# Sequence Changes in a Helical Minibinder Against an LprI-like N-terminal Domain

## Target, starting design and site

The target was a lysozyme inhibitor LprI-like N-terminal domain-containing protein from *Psychrobacter*; the sequence shown may be one domain of it. The binder was a 77-residue minibinder.

Target sequence: MVFQTLFNRAFSAHSALAATPLMLVTLLASTHAMASEEYCNGKYDQASMNQCAQADYKDEDAKLNSAYKTLRSLLNTEEKDQLKQVQLAWISYRDKVCDFENRNEKGGSIYPLLTSSCLKKHTEVRRKQIEGEINWIQETQH

Starting binder sequence: MEFILPDPLKDQMAKRASKELPKDATDEEIRKKVEEANKPQFDEFVEANGVDPNDPEALRSSKKNVDAIFERVKKAL

Predicted starting complex, target first:
């Protein structure tokens, strides 16, 4: 990994500056992929399983956020405000139900896995609901 | 003492094991993978609870965990 200032000075002498930003993005993407595979492949101890479950939830959360942004782009100002209030209520519900359902495992080594799995499951269902709304709008409202 | 893996953990273990096996894996290959996956969980259970690793109830329940994960892997393949 080379700091941006060092690469700017060196690459200004040799080549187009555009190559430096692309090179940094490529390296970051490669490092992320290797880290994910490191503790999600072949390790079945509880700590490794917990970290993998958290990564799975984060991936689903990112998909939900993307679907949410798409749905917002199809809505007028009043509808955006309504959707925002729905989403805030849903986030509160998801967090509270996952806290309640896993309450008996709090403090145990499995608790992070149970919580992440619960959050992922609810988040996946919500993403599919939002995707269904997007499809409905695109088919019935031009 | 019973060694019981919660369903979310069994599901994740099965999902991971199925990714590590060929789609045409035999029952023997699946069971071997699942037993390997179960071992660290059993060892952590034994250590955390001070259980005799040869306790008949722990061994019986461990086999039930393996059988349940095995069936999940077969469905996923």
């Amino acid at each position: 990994m080379v700091f941006q200032t060092l690469f700017n000075r060196a690459f200004s002498a040799h080549s187009a500056l555009a190559a430096t930003p692309l090179m940094l993005v490529t390296l970051l993407a490669s490092t992320h992929a290797m880290a994910s595979e490191e503790y999600c492949n072949g390790k079945y101890d509880q700590a490794s399983m917990n970290q993998c479950a958290q990564a799975d939830y984060k991936d689903e959360d990112a998909k939900l956020n993307s679907a949410y942004k798409t749905l917002r782009s199809l809505l007028n100002t009043e509808e955006k405000d309504q959707l925002k209030q729905v989403q805030l209520a849903w986030i509160s519900y998801r967090d509270k139900v996952c806290d309640f359902e896993n309450r008996n495992e709090k403090g145990g080594s499995i608790y992070p896995l149970l919580t992440s799995s619960c959050l992922k499951k609810h988040t996946e269902v919500r993403r599919k609901q939002i995707e269904g709304e997007i499809n409905w709008i695109q088919e019935t409202q031009h | 003492m019973e060694f019981i893996l919660p369903d979310p953990l069994k599901d994740q273990m099965a999902k991971r094991a199925s990714k590590e096996l060929p789609k045409d894996a035999t029952d023997e290959e699946i069971r071997k993978k699942v037993e390997e996956a179960n071992k660290p969980q059993f060892d952590e259970f034994v250590e955390a609870n001070g259980v005799d690793p040869n306790d008949p109830e722990a061994l019986r329940s461990s086999k039930k965990n393996v059988d349940a994960i095995f069936e999940r892997v077969k469905k996923a393949l």

Structures and outcomes alike were computed, not measured: each effect came from comparing the modelled interface of a changed design with that of its parent, the best design so far. Whether any of these designs really binds is unknown.

The target site combined a loop (N41, G42, Y44, D45) with helical residues. Some of these were greasy (M49, A53, I110, L113, L114), while E37, D56 and K120 were charged. Helix 1 of the binder supplied most of the starting contacts. L9, Q12 and M13 lay over M49 and its neighbors, K15 paired with D56, and R16 and E20 reached the loop. From helix 2, A37, P40, Q41 and E44 met the stretch from Y44 to Q46.

## P to I at position 6 with E to D at position 20

Trial 1 combined P6I and E20D, and the pair was predicted to bind the target about as tightly as the parent, which was kept. In the loop before helix 1, P6 touched target I110; I6 also reached L114. On helix 1, E20 had hydrogen-bonded to Y44 and to the backbone of G42, and D20 kept only the G42 bond. Elsewhere, binder R16 gained a salt bridge with D56 while L9 lost M49. These gains and losses may have offset one another, but the trial could not separate the two changes.

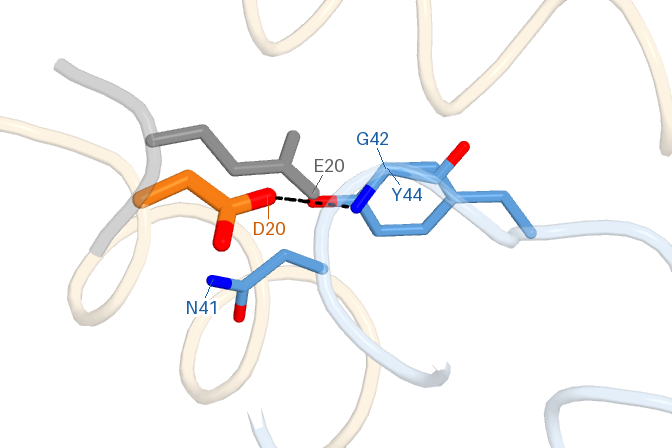
Close-up of the E to D change at position 20, with the old side chain in gray, the new one in orange and target residues N41, G42 and Y44 in blue. Only one of the repeated predictions is pictured each time, with dashes for its possible hydrogen bonds; the text counts only contacts that most of the models share.

## M to F at position 13

In trial 2, M13F was scored against the target with a large predicted loss in affinity, so the parent stayed. M13, on helix 1, had packed against target Y44 and M49. The model could not place F13 reliably, so no replacement contacts can be described. A likely reason is that the rigid aromatic ring fitted this spot less well than methionine's flexible chain.

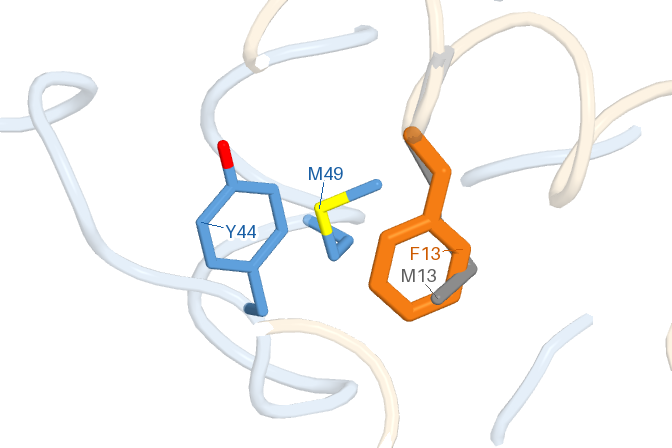
Close-up of the M to F change at position 13, with target residues Y44 and M49.

## A to Y at position 37

The A37Y change of trial 3 was predicted to be strongly affinity-reducing, and the parent stayed. A37 sat on helix 2, its small side chain against target Y44. The tyrosine had no dependable modelled position. Its much greater bulk probably did not fit where alanine had allowed close contact.

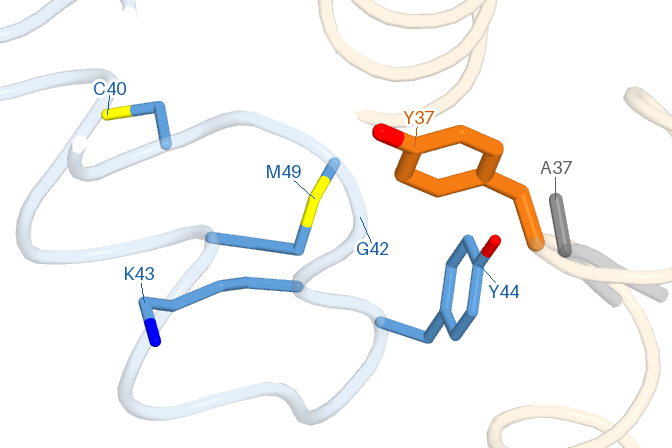
Close-up of the A to Y change at position 37, with target residues C40, G42, K43, Y44 and M49.

## K to R at position 15

Trial 4 made the K15R variant, which was predicted to bind about as tightly as the parent; the parent was retained. K15, on helix 1, had formed a salt bridge with target D56 while lying near the like-charged K120. R15 remained near K120 but lost the modelled salt bridge. Both side chains are positively charged, which may be why the exchange cost so little.

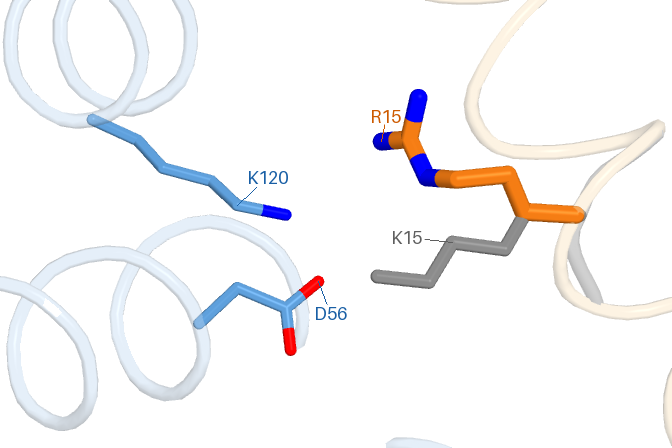
Close-up of the K to R change at position 15, with target residues D56 and K120.

## R to L at position 16 with A to K at position 37

Trial 5 joined R16L on helix 1 to A37K on helix 2, with a large predicted loss in affinity, and the parent stayed. R16 had packed on target C40, Y44, M49 and C52 and hydrogen-bonded to the backbone of K43, while A37 had rested on Y44. Neither new side chain was placed with confidence. Leucine cannot form the polar bond that arginine made, and lysine is far larger than alanine, but the loss cannot be assigned to either change.

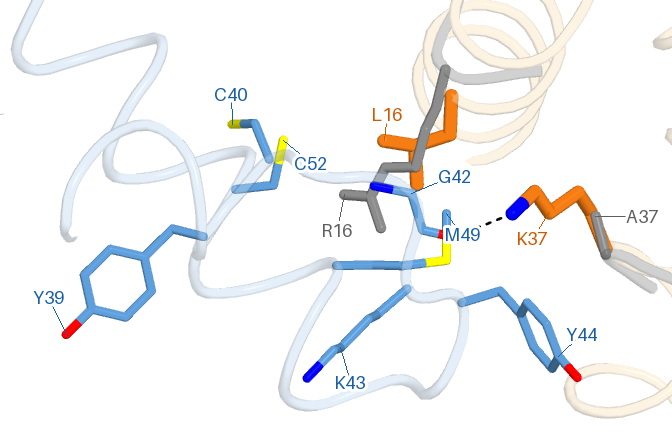
Close-up of the R to L change at position 16 and the A to K change at position 37, with target residues Y39, C40, G42, K43, Y44, M49 and C52.

## E to F at position 20

The E20F change of trial 6 was predicted to be affinity-reducing, and the parent was kept. E20 had hydrogen-bonded to target Y44 and to the backbone of G42. The model gave F20 no trustworthy placement. Phenylalanine has no polar group with which to replace those bonds, a plausible source of the loss.

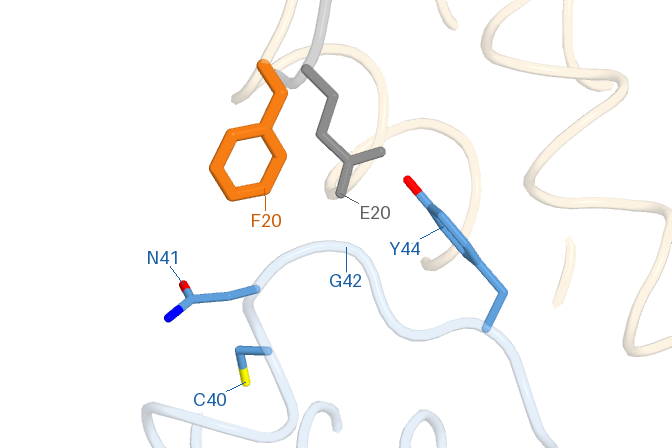
Close-up of the E to F change at position 20, with target residues C40, N41, G42 and Y44.

## P to V at position 40

In trial 7, P40V was predicted to bind the target more tightly than the parent, and it became the new parent. Position 40 lies on helix 2, beside target Y44 and D45. Proline and valine packed against the same two residues, so the listed contacts do not explain the gain.

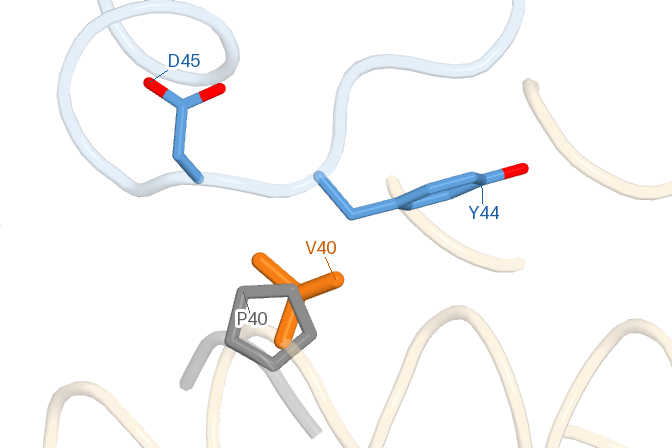
Close-up of the P to V change at position 40, with target residues Y44 and D45.

## R to E at position 16

Trial 8 tested R16E on the V40 parent, with a large predicted loss in affinity; the parent stayed. In this parent, R16 packed on target C40, Y44, M49 and C52 and hydrogen-bonded to the backbones of C40 and K43. E16 had no reliable modelled position. The change reversed the charge in a neighborhood that includes the acidic D56, which may have been unfavorable.

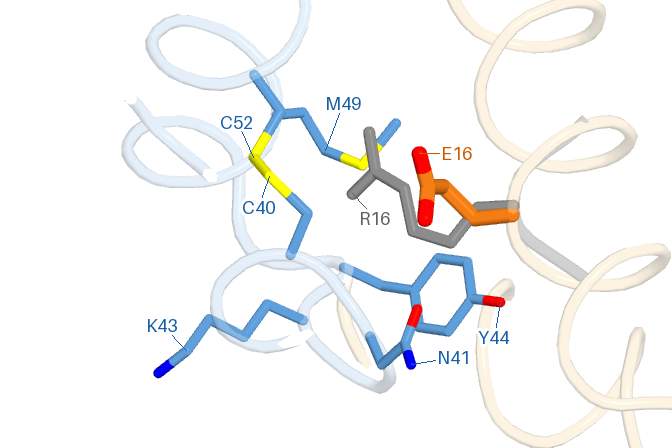
Close-up of the R to E change at position 16, with the variant laid onto the earlier design's pose and target residues C40, N41, K43, Y44, M49 and C52.

## E to D at position 20

Trial 9 made E20D alone, and it was predicted to be affinity-neutral, so the parent remained. E20 had packed on target N41 and Y44, with hydrogen bonds to Y44 and to the backbone of G42. D20 made only slight contact with those three residues, consistent with its shorter side chain. Binder M13 also lost its packing on Y44, while R16 gained a hydrogen bond to the backbone of C52, perhaps a partial compensation.

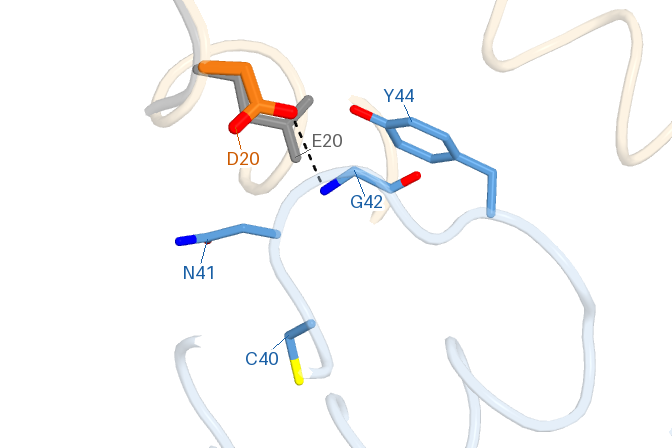
Close-up of the E to D change at position 20, with target residues C40, N41, G42 and Y44.

## P to A at position 8 with E to F at position 20

Trial 10 combined P8A and E20F, both on helix 1, and the pair was predicted to bind less tightly than the parent, which stayed. P8 had packed on target L114; A8 touched L113, L114 and S117 only lightly. F20 packed on N41 and G42 but lost glutamate's hydrogen bonds. Trial 6 had already linked E20F alone to a predicted loss, so lost polar contact may have contributed again; the effect of P8A remained unresolved.

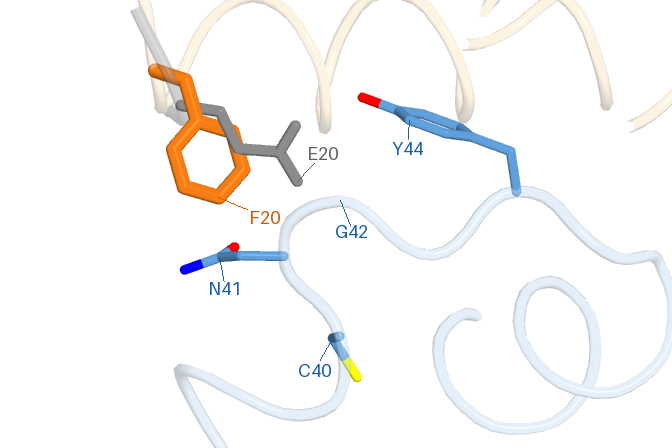
Close-up of the E to F change at position 20, with target residues C40, N41, G42 and Y44.

## L to M at position 5 with R to Y at position 16

Trial 11 paired L5M with R16Y, scored with a predicted gain in affinity, and this double variant became the new parent. Neither L5 nor M5, in the loop before helix 1, held a steady target contact. Y16 kept the packing on target C40, Y44 and C52, gave up M49 and the backbone bonds, and gained a hydrogen bond to D56. Binder Q12 now packed on M49 and bonded to its backbone. Tyrosine offers both an aromatic face and a polar hydroxyl, which may suit this mixed surface, although the changes were not tested apart.

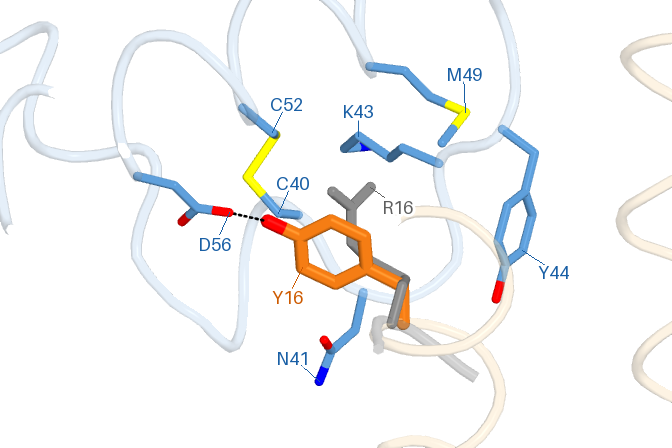
Close-up of the R to Y change at position 16, with target residues C40, N41, K43, Y44, M49, C52 and D56.

## E to K at position 44

The E44K change of trial 12 was predicted to be strongly affinity-reducing, and the parent stayed. On helix 2, E44 had packed on target D45 despite their like charges and hydrogen-bonded to the backbone of Q46. K44 made only faint contact with Q46 and S109, and binder Y16 lost its packing on Y44. Removing the like-charge pair evidently did not make up for these losses in the model.

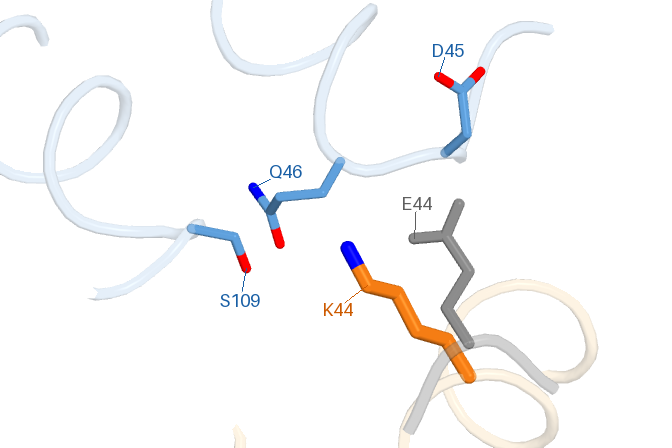
Close-up of the E to K change at position 44, with target residues D45, Q46 and S109.

## Q to L at position 12

In trial 13, Q12L was predicted to bind about as tightly as the parent, which was retained. Q12, on helix 1, had packed on target M49 and A53 and hydrogen-bonded to the backbone of M49. L12 lost that bond but packed on M49, C52, A53 and L113. Added greasy contact may have balanced the lost polar one.

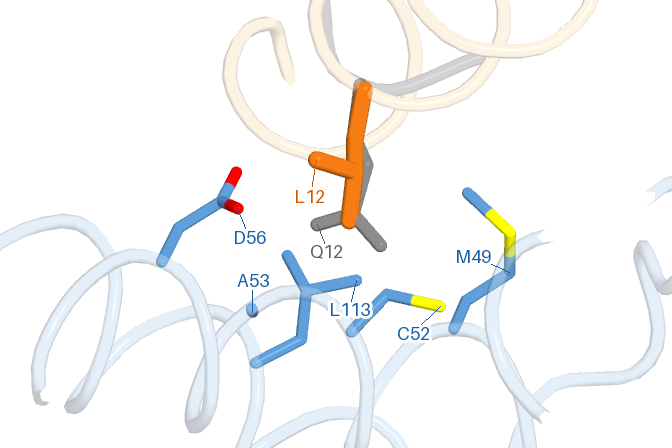
Close-up of the Q to L change at position 12, with target residues M49, C52, A53, D56 and L113.

## P to L at position 8 with V to H at position 40

Trial 14 combined P8L and V40H, with a large predicted loss in affinity, and the parent stayed. L8 kept target L114 and added S117 and K121, whereas H40 kept Y44 but lost D45. The wider contact at position 8 did not rescue the pair. Histidine is more polar than valine and may have suited its spot less well, but the trial could not divide the blame.

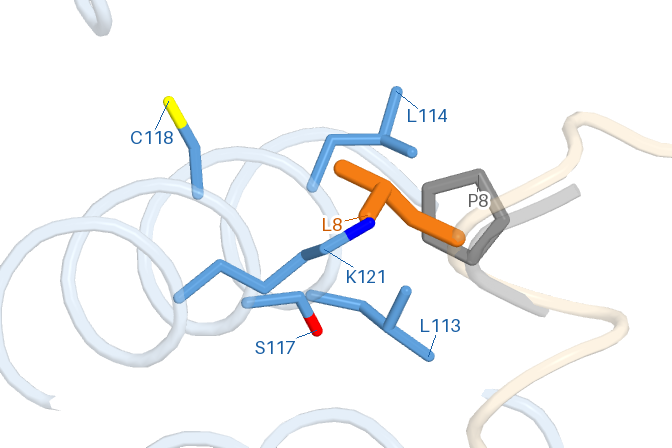
Close-up of the P to L change at position 8, with target residues L113, L114, S117, C118 and K121.

## P to M at position 8

The P8M change of trial 15 was predicted to be affinity-reducing, and the parent was kept. M8 held on to target L114 and added S117 and C118, so the contacts alone do not explain the loss. One possibility is that the flexible methionine gave up the rigidity of proline at the start of helix 1.

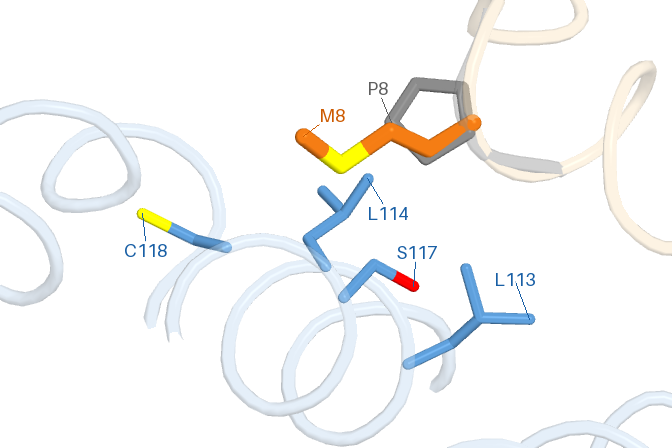
Close-up of the P to M change at position 8, with target residues L113, L114, S117 and C118.

## Q to V at position 12

In trial 16, Q12V was predicted to bind more tightly than the parent, and it was carried forward. V12 lost glutamine's packing on target M49 and A53 and its bond to the M49 backbone, and packed on L113 instead. Nearby, binder K15 and Y16 both packed on D56, and the backbone of Y16 hydrogen-bonded to Y44, though its packing there was lost. Valine's smaller side chain may have allowed this resettling, which the larger leucine did not show.

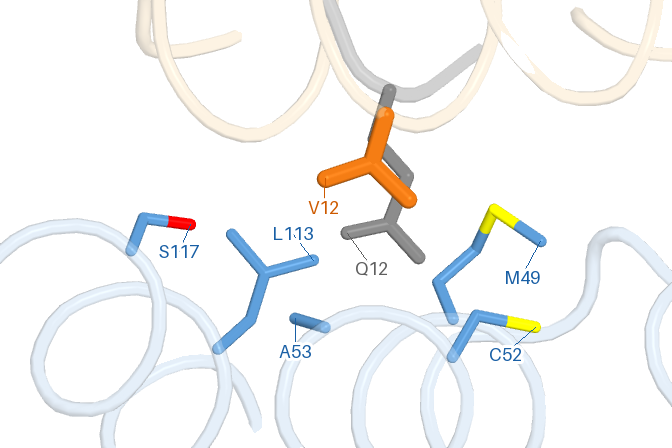
Close-up of the Q to V change at position 12, with target residues M49, C52, A53, L113 and S117.

## The final design

The overall best was the design from trial 16, carrying L5M, Q12V, R16Y and P40V. Its predicted improvement over the starting design was large, and its interface was modelled with confidence.

Final binder sequence: MEFIMPDPLKDVMAKYASKELPKDATDEEIRKKVEEANKVQFDEFVEANGVDPNDPEALRSSKKNVDAIFERVKKAL

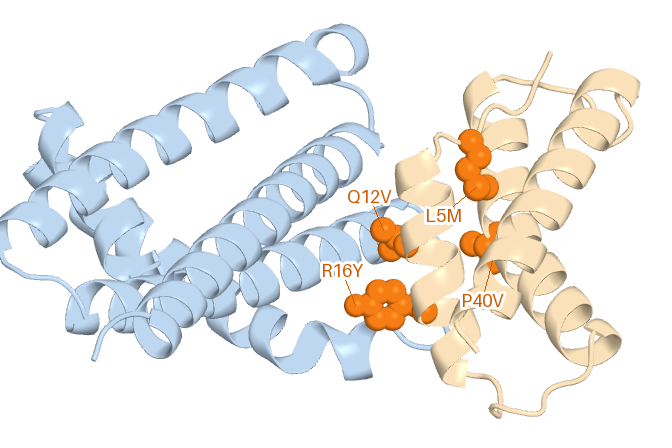
The whole final complex, with the target in pale blue, the binder in pale orange and the side chains that differ from the start as orange spheres.

## What this target wants from a binder

The predictions favor a helix 1 that is greasy where it meets target M49, I110, L113 and L114. L9 and M13 served there, and phenylalanine at 13 was strongly disfavored. At position 12, compact valine was preferred, while leucine merely matched glutamine. Proline is the safest choice at position 8: methionine alone was worse, and alanine and leucine appeared only in losing pairs.

Next to D56, the predictions favor a positive charge at position 15, as lysine or arginine, and tyrosine at position 16, with the caveat that it arrived together with L5M. Glutamate at 16 should be avoided, and leucine there looked poor in a paired test. Position 20 needs an acid facing the G42 and Y44 loop; aspartate was tolerated, but phenylalanine was not.

On helix 2, position 37 should stay small against Y44: tyrosine was strongly disfavored, and lysine failed alongside another change. Valine suits position 40, with histidine doubtful because it was tested only in a pair. Glutamate should stay at 44, where its contacts with D45 and the Q46 backbone appeared to matter more than the like charge nearby. Across the site, more contact did not reliably mean tighter predicted binding; fit mattered too.